# Recognition of the Prp Protease by a Helical Minibinder

A tyrosine projects from a helix of the ribosomal processing cysteine protease Prp of Alicyclobacillus, offering a binder both a broad aromatic face and a hydroxyl group. On one side of it, the helix carries small residues: alanines, a glycine and a serine. On the other lie asparagines and a glutamate. This surface is the target of a 94-residue minibinder.

Target sequence: MIRFTVCQSGDNILEFTVTGHSGYGEAGTDIVCAGVSALVYNAVNSCEALLGIELDASDTKDRLYCQVPRAYRSDANVQLLLHSLQFGIEQMAESYPKHVKVKYRQEME

Starting binder sequence: MSAFARRSRERLRELGRQIVENIDKKDIAELALKNPNVFVQLGLILVANGVDFDEFVRKFERFIEREPDPEVRRYLRFSLDRAKYRAELYRRRR

All structures and binding outcomes described here are computed, and none has been measured by experiment.

In the starting model, F4, S8, R11 and L12 of the binder's first helix gather around that tyrosine, target Y41. Farther along, binder L15 covers target A34, S37 and A38. The binder's second helix meets target Y24, I31, M92 and S95, while its third reaches target G35, L39, N42 and Q91. Each variant is built on the best design so far, called the current lead, and compared with it.

## 1. A83L

Binder A83 lies in the fifth helix and makes no lasting contact with the target. Applied to the starting design, A83L is predicted to favor binding, and this variant becomes the current lead.

The leucine also stays clear of the target, although binder L31 and K34 now rest against target Y96. Direct contact cannot explain the gain, which may come from altered packing within the binder.

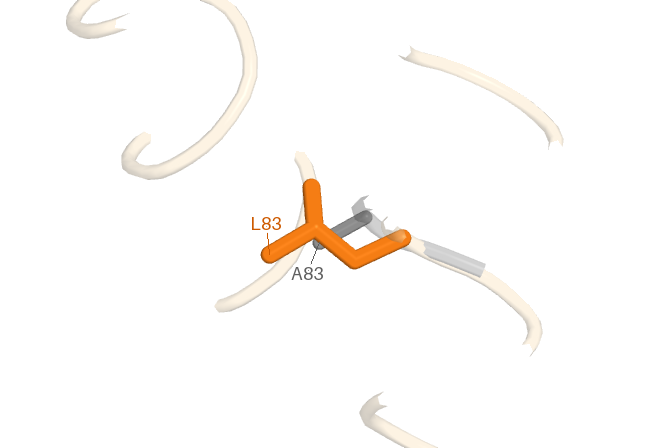
A83L, with the old side chain in gray and the new in orange; target residues, blue in these close-ups, are too distant to appear here. Only one of the repeated predictions is pictured each time, with dashes for its possible hydrogen bonds; a bond that most other predictions lack is treated as absent in the text.

## 2. Q18Y

Binder Q18, in the first helix, lies against G28 of a target loop. The model estimates that replacing it with tyrosine greatly diminishes binding, so the glutamine stays.

The tyrosine still meets G28, and binder D27 gains contact with target I31. However, binder L15 parts from target S37 and A38, and binder R11 loses a hydrogen bond to target Y41. A rigid ring against the loop's backbone may disturb the seating of the whole helix.

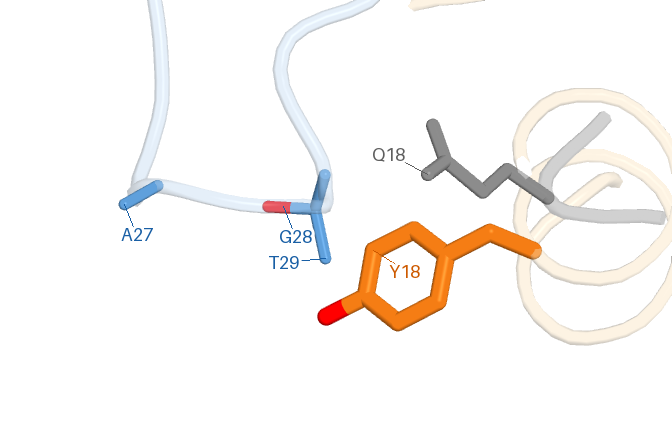
Q18Y beside target A27, G28 and T29.

## 3. S8G

Binder S8 sits in the first helix against target Y41, and glycine removes its side chain altogether. Predicted binding with S8G improves, and the replacement is carried forward.

G8 only grazes target Y41 and N45. Binder A5 gains a backbone hydrogen bond to N45, and binder D27 meets target I31, while binder R11 gives up its hydrogen bond to Y41 and its salt bridge with target D59. Glycine usually costs a helix some stability, but here it probably repays that cost by allowing a closer approach.

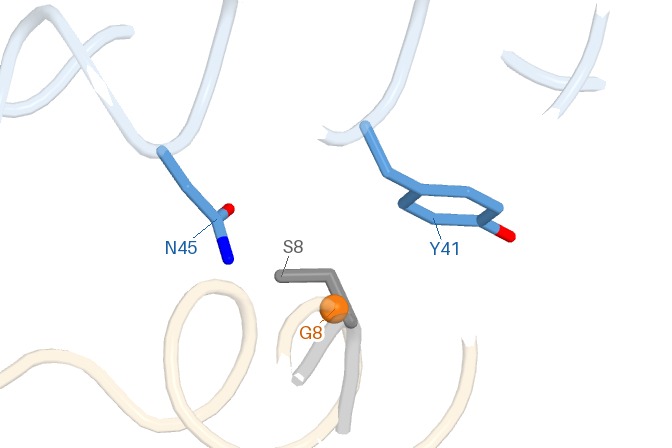
S8G with target Y41 and N45.

## 4. N22K

Binder N22, late in the first helix, brushes target G28 and T29. Judged against the current lead, the N22K variant's modeled hold on the target is neither appreciably firmer nor looser, and asparagine is retained.

Lysine skims the same residues and finds no charged partner, which suggests that neither side chain contributes much at this edge of the interface.

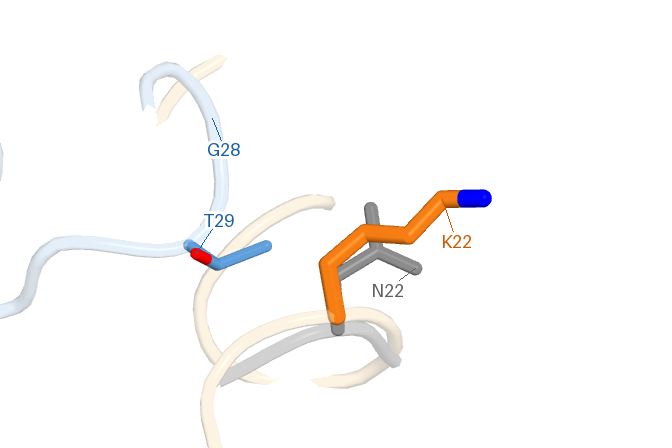
N22K near target G28 and T29.

## 5. Q18Y with G8 present

Tyrosine again replaces binder Q18, the neighbor of target G28, now in a helix containing G8. Computed engagement of the target wanes sharply, and the current lead stands.

Y18 lies against target T29 and hydrogen-bonds to its backbone. Meanwhile, binder A5 loses its bond to target N45, and binder L15 again leaves target S37 and A38. The new local bond apparently cannot offset a poorer fit along the helix.

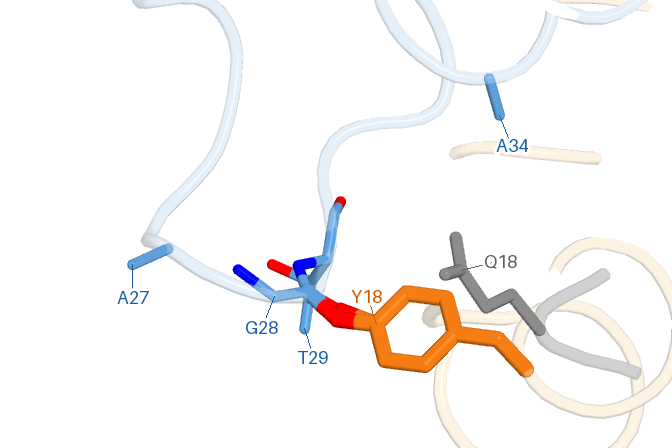
Q18Y among target A27, G28, T29 and A34.

## 6. Q41R

Binder Q41, in the third helix, has only marginal contact with target L39 in the current lead. Placed in this design, Q41R shifts predicted binding unfavorably, and the variant is set aside.

The arginine lies along L39 and hydrogen-bonds to both the side chain and the backbone of target S84. Elsewhere, binder L15 loses target S37 and A38, and binder N22 takes over from I23 against target T29. Accommodating the longer side chain may cost more than its bonds return.

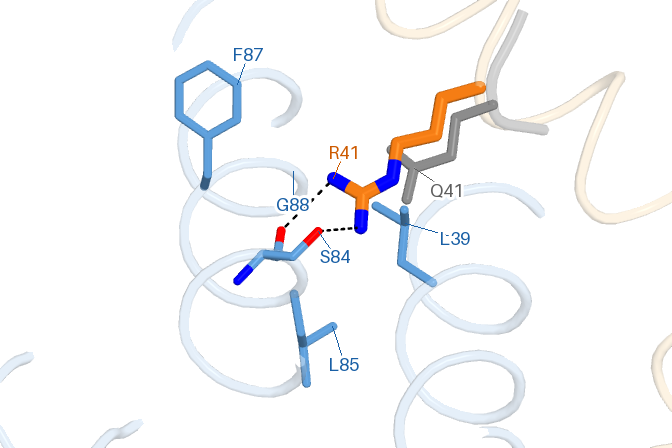
Q41R with target L39, S84, L85, F87 and G88.

## 7. I28V and Q41R

This variant combines the same arginine replacement near target L39 with a shortening of binder I28, which rests on target I31 from the second helix. Applied to the current lead, the pair is predicted to favor binding, and both replacements are kept.

Binder R41 makes the same contacts with target L39 and S84 as before. Binder V28 scarcely reaches target I31, and binder L31 leaves target M92, but this time binder L15 keeps its contacts. Since arginine alone is unfavorable, the smaller valine may give the binder room to accommodate it. Valine is not tested alone, so its independent effect is unknown.

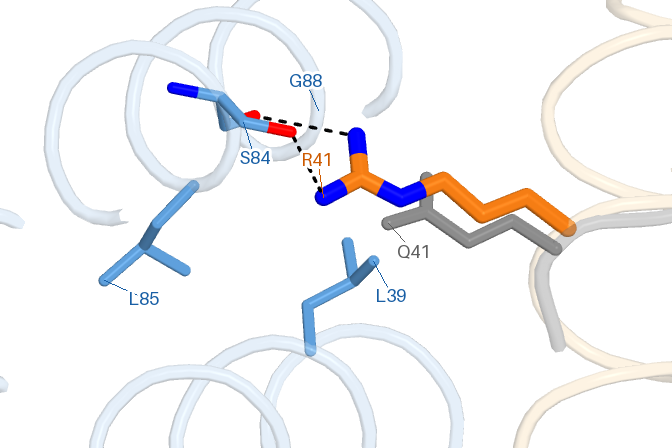
Q41R in the double variant, with target L39, S84, L85 and G88.

## 8. Q18Y and N35Q

Tyrosine replaces binder Q18 beside target G28, and glutamine replaces binder N35, a loop residue in light contact with target Q91 and S95. The model estimates that together they diminish binding severely, and neither is adopted.

Binder Q35 hydrogen-bonds to target S95 and the backbone of Q91, and binder L31, K34 and I45 gain contacts too. Y18, however, hardly reaches G28. Its earlier behavior makes the tyrosine the likelier cause, though this variant cannot separate the two effects.

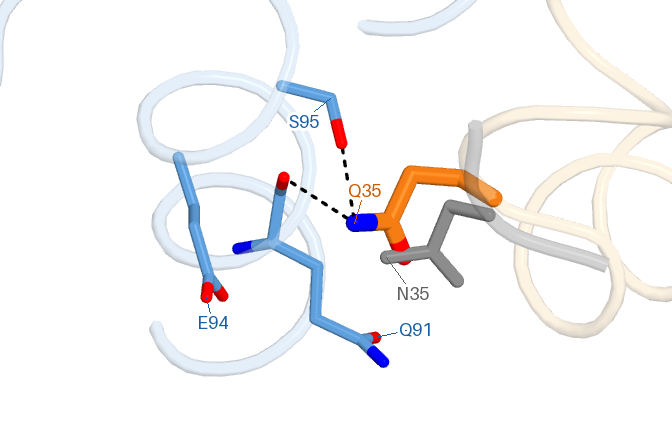
N35Q with target Q91, E94 and S95.

## 9. G8S

Binder G8, which skims target Y41 and N45, reverts to serine. Predicted binding with G8S worsens greatly, so glycine remains.

The serine touches Y41 and hydrogen-bonds to N45, and binder R11 recovers its bonds to target Y41 and D59. In exchange, binder A5 loses its backbone bond to N45, and binder L15 loses target S37 and A38. Both directions of this replacement suggest that close seating of the helix is worth more than the polar contacts serine brings.

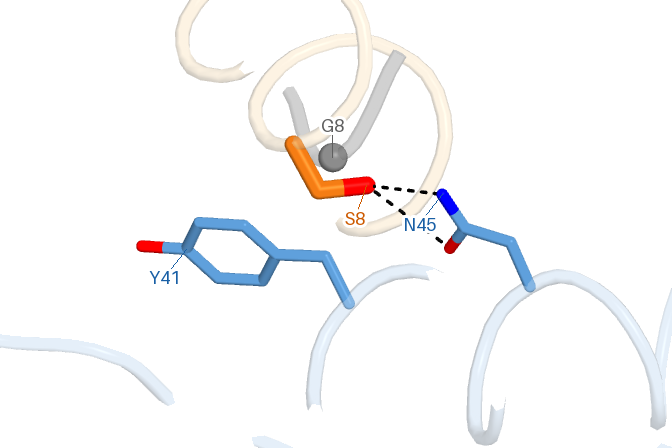
G8S beside target Y41 and N45.

## 10. Q18Y and R41L

Binder Q18, against target G28, becomes tyrosine, while binder R41, which touches target L39 and bonds to S84, becomes leucine. Judged against the current lead, this variant's predicted hold is far looser, and it is dropped.

The model yields no reliable arrangement of the complex, so new contacts cannot be assigned. Leucine's side chain cannot reproduce arginine's hydrogen bonds, but its share of the loss is unknown.

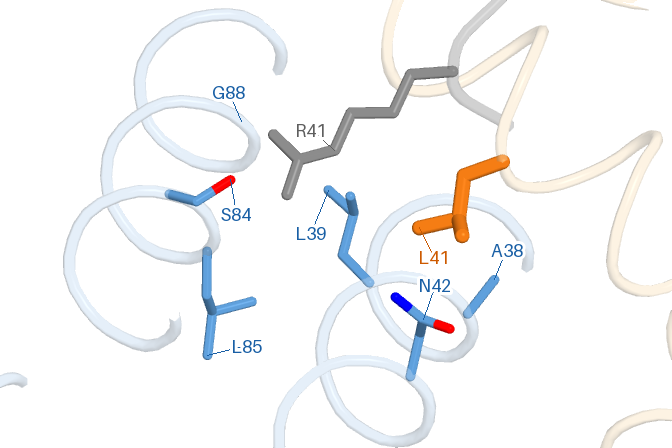
R41L with target A38, L39, N42, S84, L85 and G88.

## 11. Q18Y with V28 and R41 present

The replacement of binder Q18, still against target G28, is now made alone in the current lead. Modeled engagement of the target by the Q18Y variant falls steeply, and glutamine is retained.

The ring touches target G28 and T29, and the residue hydrogen-bonds to the T29 backbone, with no losses elsewhere. These contacts do not explain the result. Still, every variant containing Y18 fares much worse, which suggests that the position is poorly suited to a bulky ring.

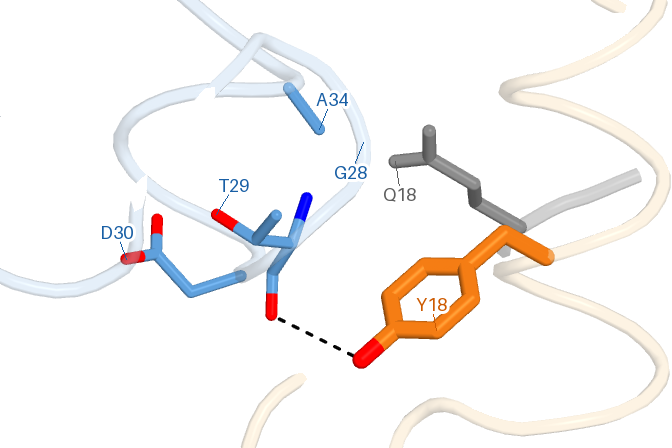
Q18Y with target G28, T29, D30 and A34.

## 12. A5Y

Binder A5, early in the first helix, makes a backbone hydrogen bond to target N45. When placed in the current lead, A5Y shifts computed binding favorably, and it is carried forward.

The tyrosine preserves that bond and spreads across target N45, E48 and A49. Binder M1, I23 and I45 also gain contacts, with target E48, D30 and A38 respectively. The ring probably helps by covering a stretch of helix surface that alanine cannot reach.

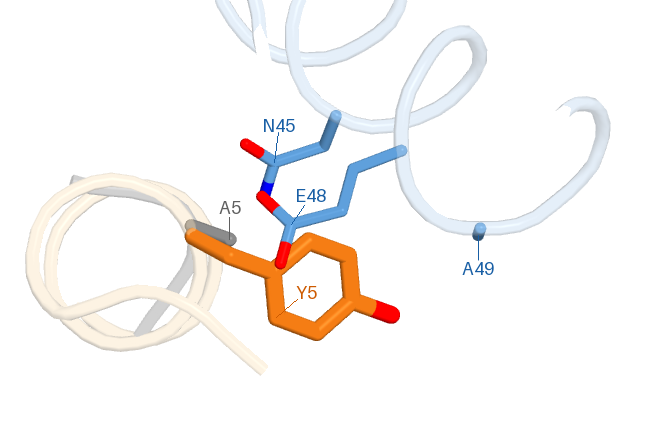
A5Y against target N45, E48 and A49.

## 13. Y5R

Arginine now replaces binder Y5, which covers target N45, E48 and A49. Applied to the current lead, Y5R is predicted to disfavor binding strongly, so the tyrosine stays.

Arginine touches the same residues but lacks the backbone bond to N45 that both alanine and tyrosine support, and it forms no salt bridge with E48. Binder M1 and I23 lose their newly gained contacts. A flat ring seems to fit this patch better than a flexible, charged chain.

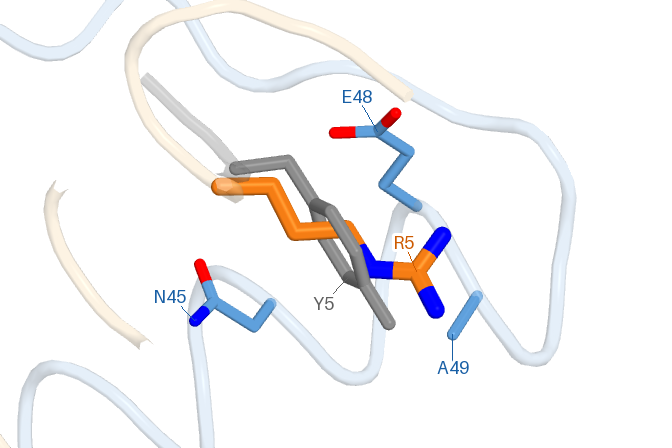
Y5R with target N45, E48 and A49.

## 14. F4V

From the first helix, binder F4 spans target Y41 and V44 and the strand residues A57, S58 and D59. The model estimates that F4V leaves binding essentially unchanged, and the current lead keeps phenylalanine.

Valine makes only glancing contacts. Binder Y5 also loses target A49, binder I19 loses target A34, and binder R7 loses a salt bridge with target D59. The contacts do not account for this tolerance, a reminder that a well-connected residue need not be essential.

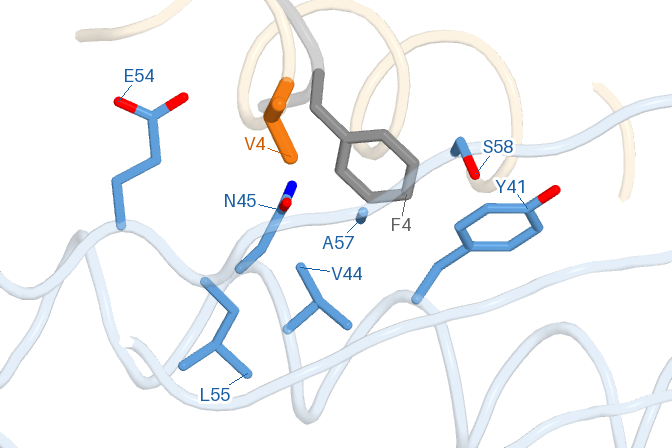
F4V among target Y41, V44, N45, E54, L55, A57 and S58.

## 15. L15Y

Binder L15, in the first helix, lies over the small target residues A34, S37 and A38. Predicted binding with L15Y worsens markedly, and leucine is kept.

The tyrosine touches target C33, A34 and S37 but not A38. Binder R11 regains its polar bonds, whereas binder I19 and I23 lose contacts and binder D27 loses its hydrogen bond to target Y24. The ring is probably too large for this closely fitted spot and displaces its neighbors.

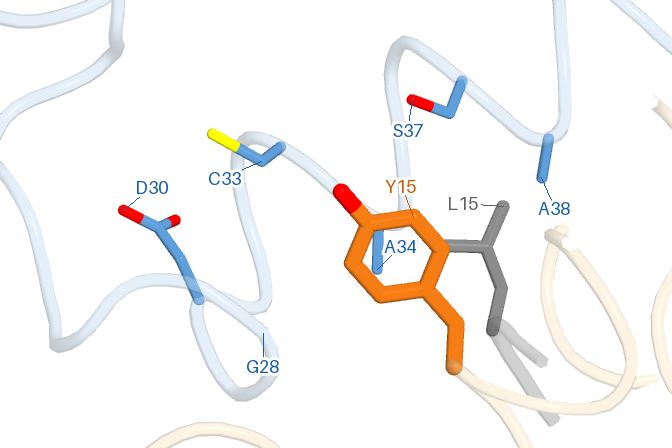
L15Y with target G28, D30, C33, A34, S37 and A38.

## 16. R7H

Binder R7, in the first helix, forms a salt bridge with target D59. Judged against the current lead, the R7H variant's modeled hold is looser, so arginine remains.

Histidine touches D59 and hydrogen-bonds to it, but this shorter, mostly neutral side chain is likely a poor substitute for a full positive charge. Binder L15 also loses target A38, and binder I23 loses target T29 and D30. Because F4V gives up the same salt bridge without evident cost, these wider changes may matter as well.

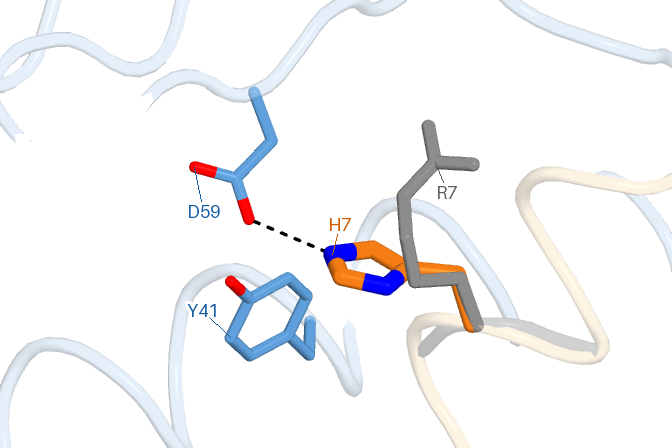
R7H beside target Y41 and D59.

## 17. I23K

Binder I23, in the loop after the first helix, nestles against target T29, D30 and I31. Predicted engagement of the target by the I23K variant wanes, and isoleucine is retained.

Lysine finds no stable partner, not even the acidic D30. Binder L15 and I19 lose target A38 and A34 respectively, although binder V28 gains target I31. A branched hydrophobic side chain appears better able to secure this loop.

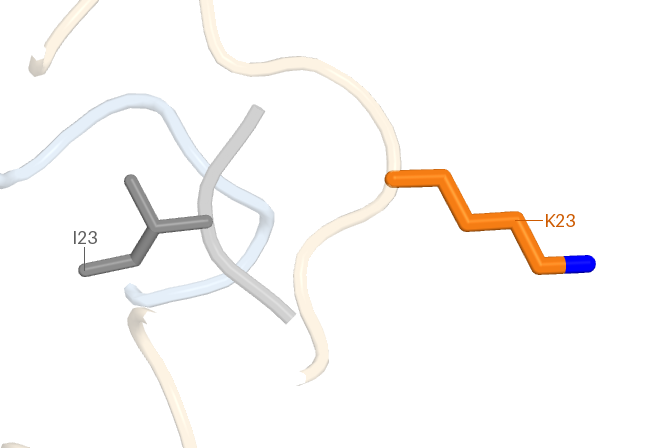
I23K, with the old binder superimposed on the new pose and no target residue near enough to be drawn.

## The final design and the preferences of the site

The best design is variant 12, which carries A5Y, S8G, I28V, Q41R and A83L. It is predicted to bind far better than the starting design, and its interface is modeled with confidence.

Final binder sequence: MSAFYRRGRERLRELGRQIVENIDKKDVAELALKNPNVFVRLGLILVANGVDFDEFVRKFERFIEREPDPEVRRYLRFSLDRLKYRAELYRRRR

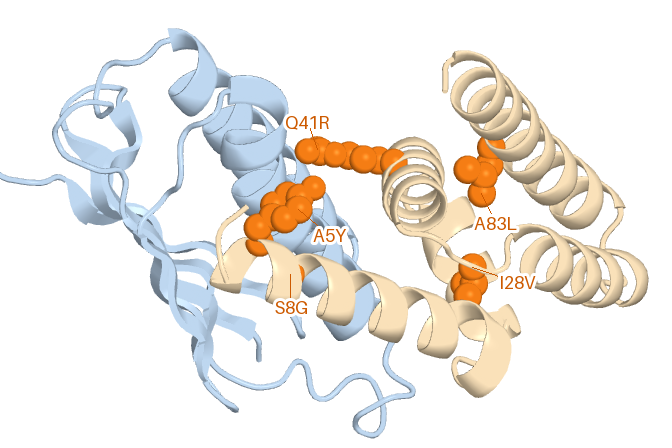
The final complex, with the target in pale blue, the binder in pale orange and the side chains that differ from the start as orange spheres.

The predictions favor a first helix seated closely along the target helix that bears Y41. On the binder, this calls for glycine at position 8, tyrosine at position 5 to cover target N45, E48 and A49, and leucine at position 15 over target A34, S37 and A38. Binder R11 and L12 pack beside Y41. Arginine is preferred at binder position 7, opposite target D59, while glutamine at 18 and isoleucine at 23 suit the target loop around G28 and T29.

Beyond that helix, the models favor binder R41 bonded to target S84 when binder V28 accompanies it, and leucine at binder position 83, away from the interface. Binder D27 and E30 supply hydrogen bonds to target Y24, and binder L31, V38, L42 and I45 supply nonpolar packing, though none of these is varied. Binder position 4 tolerates valine, and position 22 tolerates lysine.

The predictions discourage tyrosine at binder positions 15 and 18, serine at 8, histidine at 7, arginine at 5 and lysine at 23. Above all, they favor preserving the fit of the whole first helix over adding a local hydrogen bond that disturbs it.